# A nanobody against a tetratricopeptide repeat protein

The target was a tetratricopeptide (TPR) repeat protein from Nocardiopsis algeriensis: MAWTNLGTALQQLRRFDEAIDAHTRAQQTFHQVGDAHREAMAWLGLGLDHANAGAREEAVKALSQAVPLFEVSGDDHTAAAVRDLIAQIQGNPD

The starting binder was a nanobody (VHH) of 124 residues: QVQLVESGGGLVQAGDSLTLSCAASGRTSSLRSMGWFRQHPGKEREFVASILLILGMTYYADSVKGRFTISRDDVKNMVYLQMNSLKPEDTAVYYCAASKLFSFEIDEDSVDYWGQGTQVTVSS

Here is the predicted structure of the unmutated complex.
Amino acid sequence: MAWTNLGTALQQLRRFDEAIDAHTRAQQTFHQVGDAHREAMAWLGLGLDHANAGAREEAVKALSQAVPLFEVSGDDHTAAAVRDLIAQIQGNPD
Amino acid sequence: QVQLVESGGGLVQAGDSLTLSCAASGRTSSLRSMGWFRQHPGKEREFVASILLILGMTYYADSVKGRFTISRDDVKNMVYLQMNSLKPEDTAVYYCAASKLFSFEIDEDSVDYWGQGTQVTVSS
């Protein structure tokens, strides 16, 4: 029972590492081609992956990169929602 | 613990619309994503739609895109599935699902809580 729970957690962590790698490559590609909204989505994906893995500081750093890219691409609604998520992760949801 | 209770299922004609509701109760502050899966007779459960709760971002299976809409009411802890232009192939048991993980699409293996399911039957 405990070994099965450990295996499940390690499997989830392994999946997060794969997601982080994929979003990192996407972020770099969209940065190079100048697609601000798709780059913002890749930073968001990275932030969510780190948050799921319990890496709060890394999550906040990645999410903070997404916010100005959503703004410059005209997606202010998503930018505001990402700011709320950052506040929630930091334990200060004001 | 979180409990999920679906409602709104039933028998309808092809072309009709139907709204499913999912009420979440208990320790709902731990939830990050909610969505709907469905199970056709004799088949494995398949993803239908999800919503990333704090961001409000929605995701759909290709087979329902443009016909189904997922939405939420944060005050009531409710998630809805508006199903338009229903087809006989939409006949299934529909399950509400919730996850503690932030995800763009809910992976079935990451679902932490399931509802009991509600039957939707679409006759031709």

The site lay mainly on the target's helices, around a largely nonpolar surface formed by Met41, Leu44, Gly45, Leu48, Ala51, Ala81, Val82 and Leu85. The binder approached it with Ile54, Leu55 and Met57 from its CDR2 loop, and with Leu101, Phe102 and Phe104 from CDR3. Residues were numbered sequentially along each chain, with no antibody numbering scheme.

All structures and binding effects were computed rather than measured, and they could be mistaken. Each mutant was made from the best design so far, called the baseline, and compared with it.

## The CDR3 phenylalanines and the surface around target Leu48

F104L replaced binder Phe104, whose ring rested on target Met41, Leu44, Gly45 and Leu48. This mutant was predicted to bind less tightly than the baseline. Leucine kept Leu44 and Leu48 but no longer reached Met41 or Gly45, and new hydrogen bonds from the loop to target Gln11 and Arg14 did not compensate. Glycine leaves a hollow on a helix surface, which a flat ring probably covered better than a shorter, branched side chain.

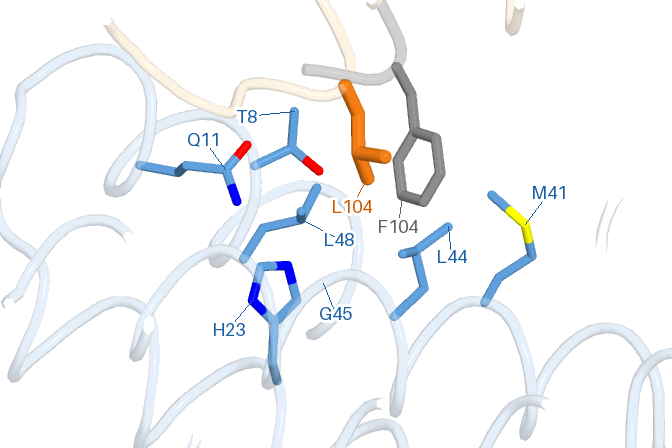
F104L, with the old side chain gray, the new one orange and target residues blue, including Met41, Leu44, Gly45 and Leu48. Dashes in these pictures mark polar contacts in a single prediction; the text follows the consensus of the predictions, so the two can differ.

F102P changed binder Phe102, which lay against target Leu48, Ala51, Asn52 and Leu85 and made a backbone hydrogen bond to Asn52. The model indicated greatly impaired binding. No reliable bound structure emerged, so the new contacts were unknown. Proline lacks both the aromatic ring and the backbone NH, and it restricts the shape of a loop; any of these could have mattered.

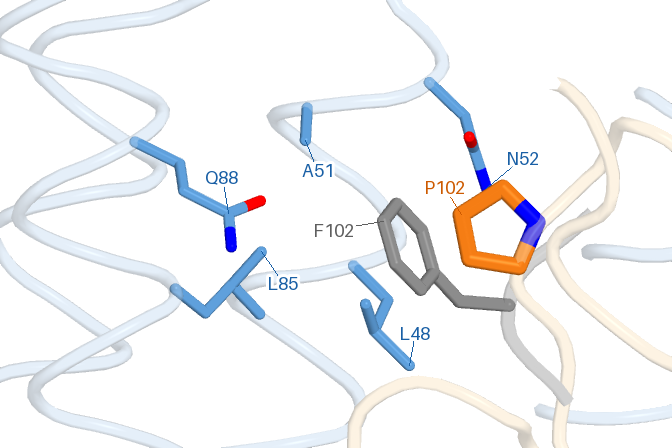
F102P beside target Leu48, Ala51, Asn52 and Leu85.

F104W put a larger ring in place of binder Phe104, over the same target patch from Met41 to Leu48. When it was introduced, the modelled complex was weaker. Tryptophan kept Met41, Leu44 and Leu48 but missed Gly45. Binder Ser103 gained a hydrogen bond to target Gln11, while binder Phe102 lost target Leu85. Taken with the leucine result, this suggested a site shaped for phenylalanine, where extra bulk disturbed neighbouring contacts.

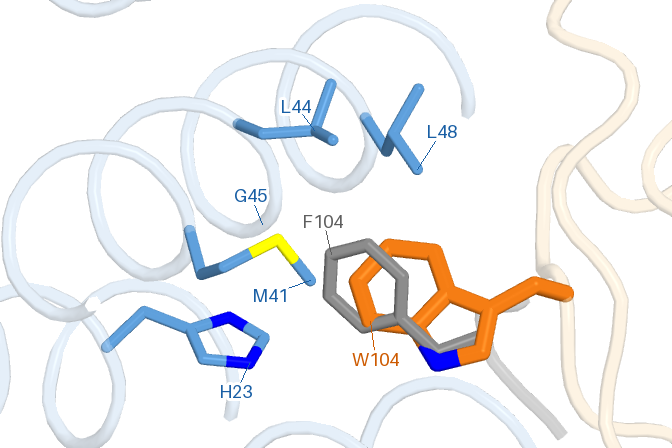
F104W with target Met41, Leu44, Gly45 and Leu48.

## The polar edge at target Gln12 and Arg14

D107S removed the charge of binder Asp107, which only grazed target Arg15. The edit deserved a look, because it improved predicted binding, and it became part of the baseline. Serine itself just brushed target Gln12. Elsewhere, binder Leu101 gained contact with Gln12, and the backbones of binder Phe104 and Ser110 formed hydrogen bonds to target Gln11 and Arg14, respectively. The benefit seemed indirect: a small, neutral residue may have let CDR3 settle against the target.

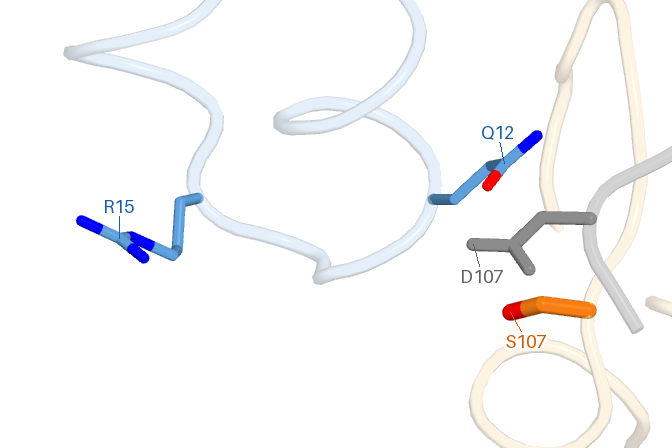
D107S near target Gln12 and Arg15.

S110V altered binder Ser110, whose backbone now bonded to target Arg14. For this mutant, the computed affinity held steady, and the edit was not kept. Valine gave up that bond and leaned on target Gln12, as did binder Ser107, which also bonded to the Gln12 backbone. Binder Ile54 gained target Gln88, but binder Leu55 and Leu101 lost target Leu85 and Gln12. Gains and losses apparently cancelled.

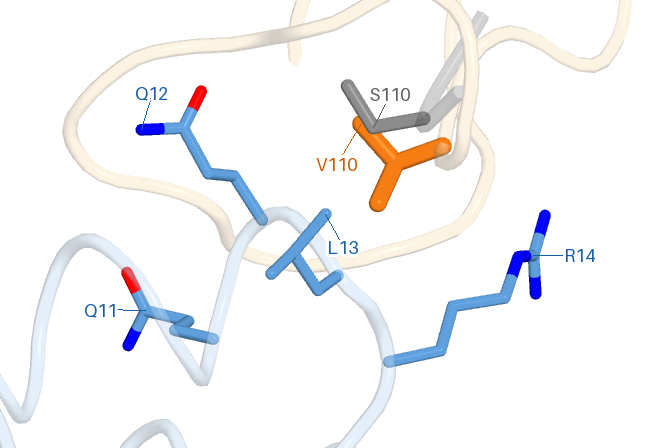
S110V with target Gln11, Gln12, Leu13 and Arg14.

D112T replaced binder Asp112, which formed a salt bridge with target Arg14. The mutant was expected to bind less tightly than the baseline. Threonine found no lasting partner on the target, and the contacts that had arrived with D107S disappeared. The charge pair probably tethered this end of CDR3, which a neutral side chain could not do.

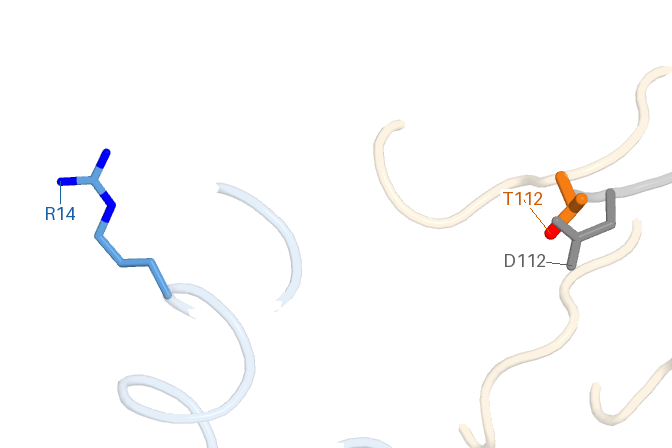
D112T and target Arg14.

## CDR3 across the nonpolar surface and its rim

F102H exchanged the ring of binder Phe102, seated on target Leu48, Ala51, Asn52 and Leu85, for an imidazole. The prediction was severely impaired binding. Histidine retained Leu48 and the backbone hydrogen bond to Asn52, but lost the rest of the packing, and binder Leu101 left target Gln12. Since the hydrogen bond survived, the likely problem was a smaller, more polar ring on a nonpolar surface. Proline had also lacked the phenyl group.

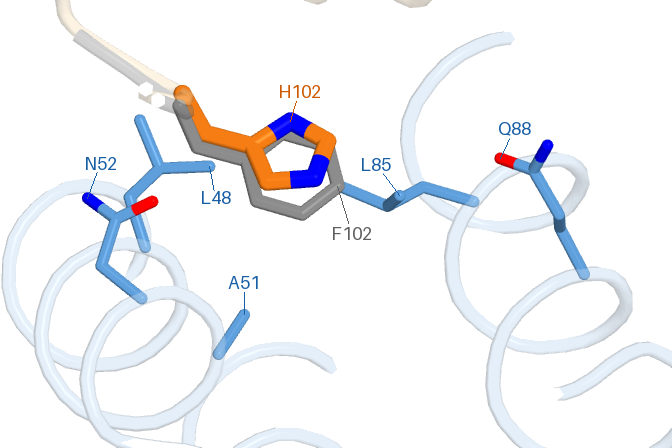
F102H beside target Leu48, Ala51, Asn52 and Leu85.

F104P removed binder Phe104, which in this baseline covered target Met41, Leu44, Gly45 and Leu48 and bonded through its backbone to Gln11. With proline in place, the predicted complex was weaker. The new residue made only glancing contact with Gln11 and Leu48, and the hydrogen bond was gone. Like leucine and tryptophan, it presumably failed to reproduce the fit of the phenyl ring.

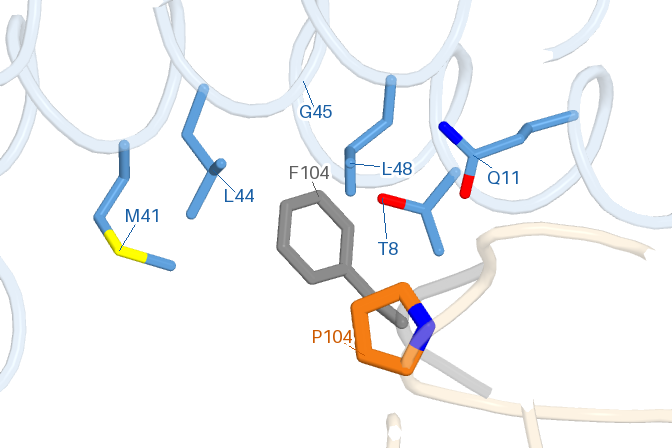
F104P with target Gln11, Met41, Leu44, Gly45 and Leu48.

D109K reversed the charge of binder Asp109, which skimmed target Gln12, Leu13 and Arg14. The edit was instructive because it did not move predicted binding, and the baseline stayed as it was. Lysine remained loosely beside Leu13 and Arg14. Unlike binder Asp112, this aspartate had no salt bridge to lose, which may explain why its charge mattered so little.

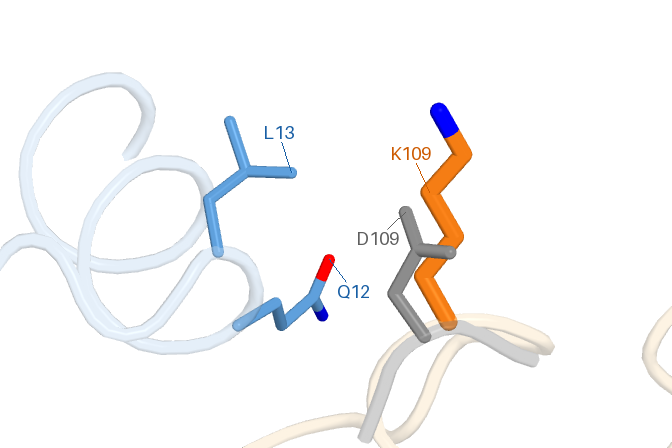
D109K near target Gln12 and Leu13.

S110Y placed a large aromatic side chain at binder Ser110, the backbone partner of target Arg14. For this mutant, the modelled affinity declined. Tyrosine scarcely reached target Arg15 and Phe16, and the bond to Arg14 was lost. Binder Asp109 gained a salt bridge to target Arg15, but binder Asp112 lost its bridge to Arg14 and binder Phe104 its bond to Gln11. Valine had shed the same backbone bond to Arg14 without penalty, so the cost more likely came from tyrosine's bulk displacing its neighbours.

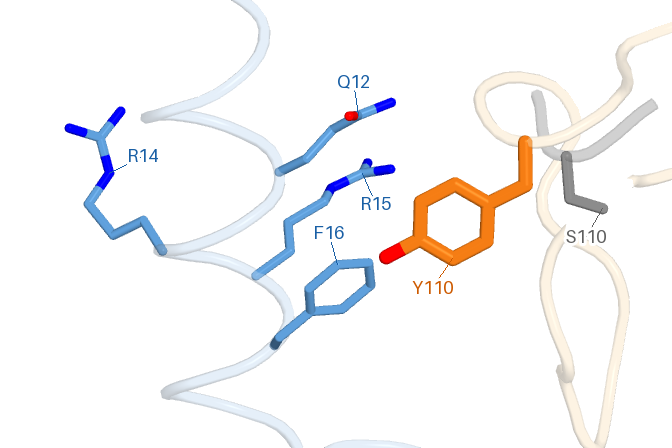
S110Y with target Gln12, Arg14, Arg15 and Phe16.

## The target glutamines bordering the site

S103P changed binder Ser103, which sat between the phenylalanines in light contact with target Gln11 and Gln12. The calculation gave strongly impaired binding. Proline stayed marginally in touch with Gln11. Binder Leu55 and Met57 both lost target Leu44, and binder Leu101 lost target Gln12, although binder Ile54 gained target Gln88. A constrained backbone here may have shifted the seating of the nanobody as far away as CDR2.

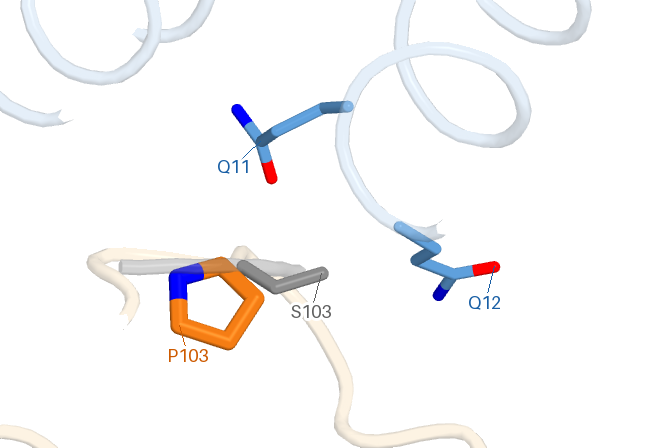
S103P beside target Gln11 and Gln12.

E105R reversed the charge of binder Glu105, which lay at the fringe of target Thr8 and Gln12. When it was introduced, predicted binding was essentially no different, and the edit was set aside. Arginine brushed the same residues, and binder Ser107 gained packing against Gln12. Neither long side chain appeared to contribute much.

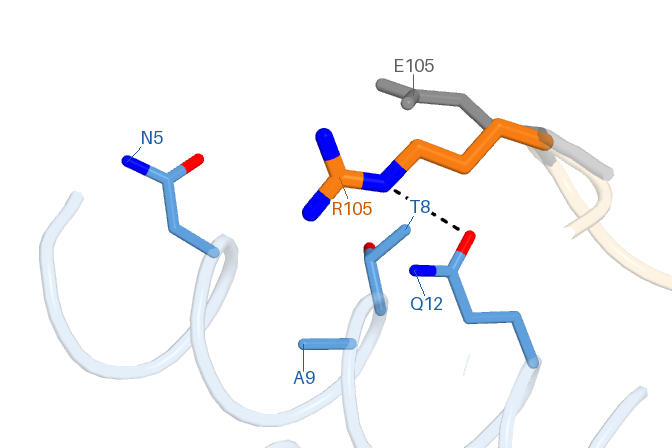
E105R near target Asn5, Thr8, Ala9 and Gln12.

I54R, in CDR2, replaced binder Ile54, which rested on target Leu85. This edit merited attention because it impaired computed binding. Arginine lay against target Gln88 and hydrogen-bonded to it, but gave up Leu85. A hydrogen bond at the rim must compete with water, and this one probably did not repay the lost hydrophobic contact.

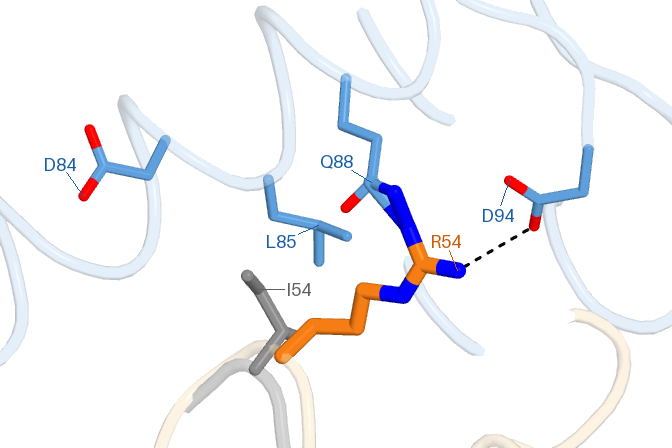
I54R with target Asp84, Leu85 and Gln88.

S103V put a branched, nonpolar side chain at binder Ser103, which had made only faint contact with target Gln11 and Gln12. For this mutant, the predicted affinity improved, and S103V joined D107S in the baseline. Valine packed against Gln11. Binder Ser107 gained contact with target Gln12 as binder Leu101 lost it, and the backbone of binder Asp109 bonded to target Arg14. Glutamine offers methylene groups as well as an amide, and valine plausibly used that surface without imposing proline's backbone constraint.

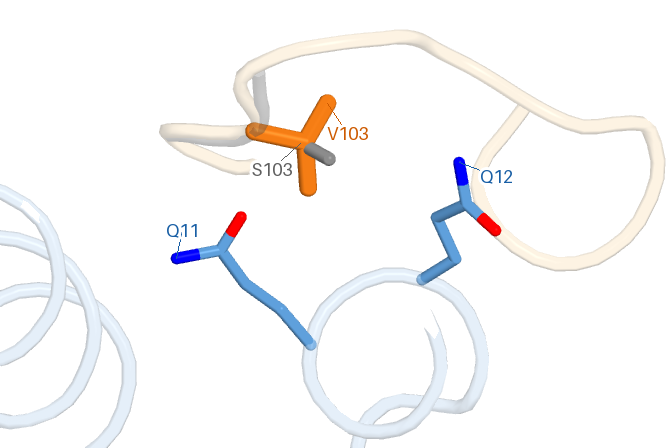
S103V beside target Gln11 and Gln12.

I106S shortened binder Ile106, which had only a marginal contact with target Gln12. The mutant was predicted to bind far less tightly than the baseline. Serine grazed Gln12 in much the same way, so its own contacts did not explain the result. However, binder Val103 and Phe104 both lost their hold on target Gln11, and binder Leu55 traded target Leu44 for Leu48. Isoleucine may have supported the shape of CDR3 from within the binder.

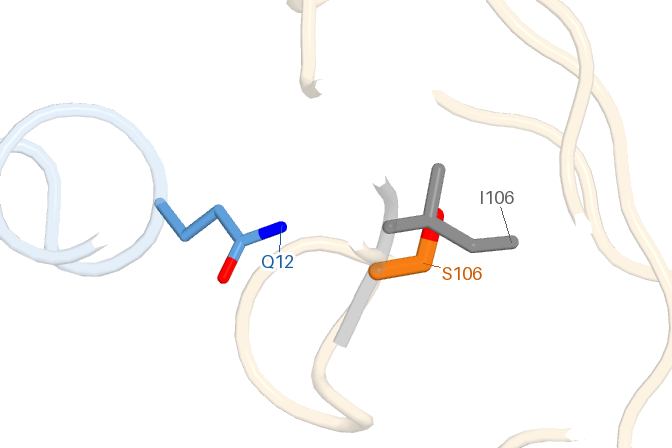
I106S near target Gln12.

I106N gave the same binder isoleucine, at the edge of target Gln12, a polar replacement closer to its own size. The model reported greatly impaired binding. Asparagine had no stable target contact, and binder Leu55 shifted as before. Binder Phe102 lost its packing against target Asn52, and binder Asp109 its bond to target Arg14. Both polar replacements thus pointed to a structural role for the hydrophobic side chain, though the interface contacts could not prove it.

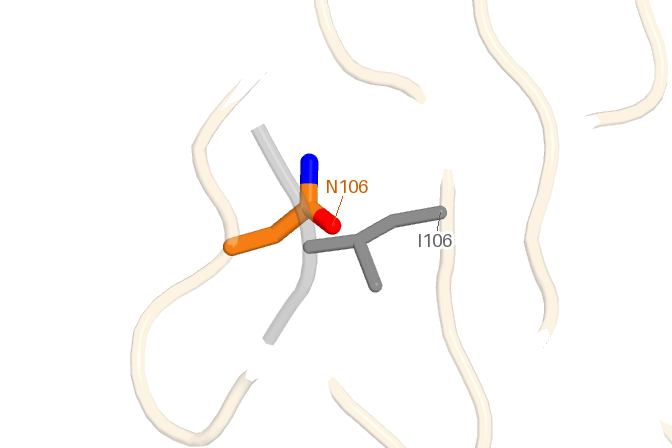
I106N, with no target residue close enough to be drawn.

## The whole interface

The best design carried D107S/S103V and was predicted to bind far better than the starting nanobody: QVQLVESGGGLVQAGDSLTLSCAASGRTSSLRSMGWFRQHPGKEREFVASILLILGMTYYADSVKGRFTISRDDVKNMVYLQMNSLKPEDTAVYYCAASKLFVFEISEDSVDYWGQGTQVTVSS

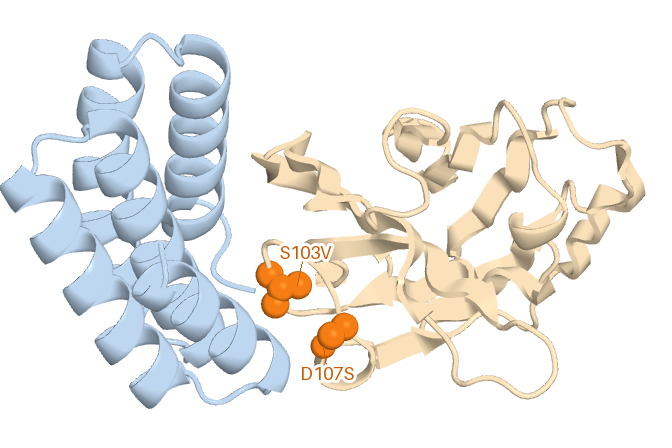
The final complex, with the target pale blue, the binder pale orange and the side chains changed by D107S/S103V as orange spheres.

The predictions favored a hydrophobic centre built on binder Phe102, against target Leu48, Ala51, Asn52 and Leu85, and binder Phe104, over target Met41, Leu44, Gly45 and Leu48. No replacement tried matched either phenylalanine. Binder Ile54 suited target Leu85 better than arginine did, while binder Leu55 and Met57 extended the nonpolar contact but were never varied.

Along the polar edge, the predictions favored valine at binder position 103 against target Gln11, a small neutral serine at 107 beside target Gln12, and aspartate at 112 paired with target Arg14. They also favored keeping binder Ile106, despite its scant contact with the target. Charge reversal at binder positions 105 and 109 was tolerated, as was valine at 110. The changes to avoid were proline at 102 to 104, a polar residue at 106, a bulky ring at 110 and loss of the negative charge at 112.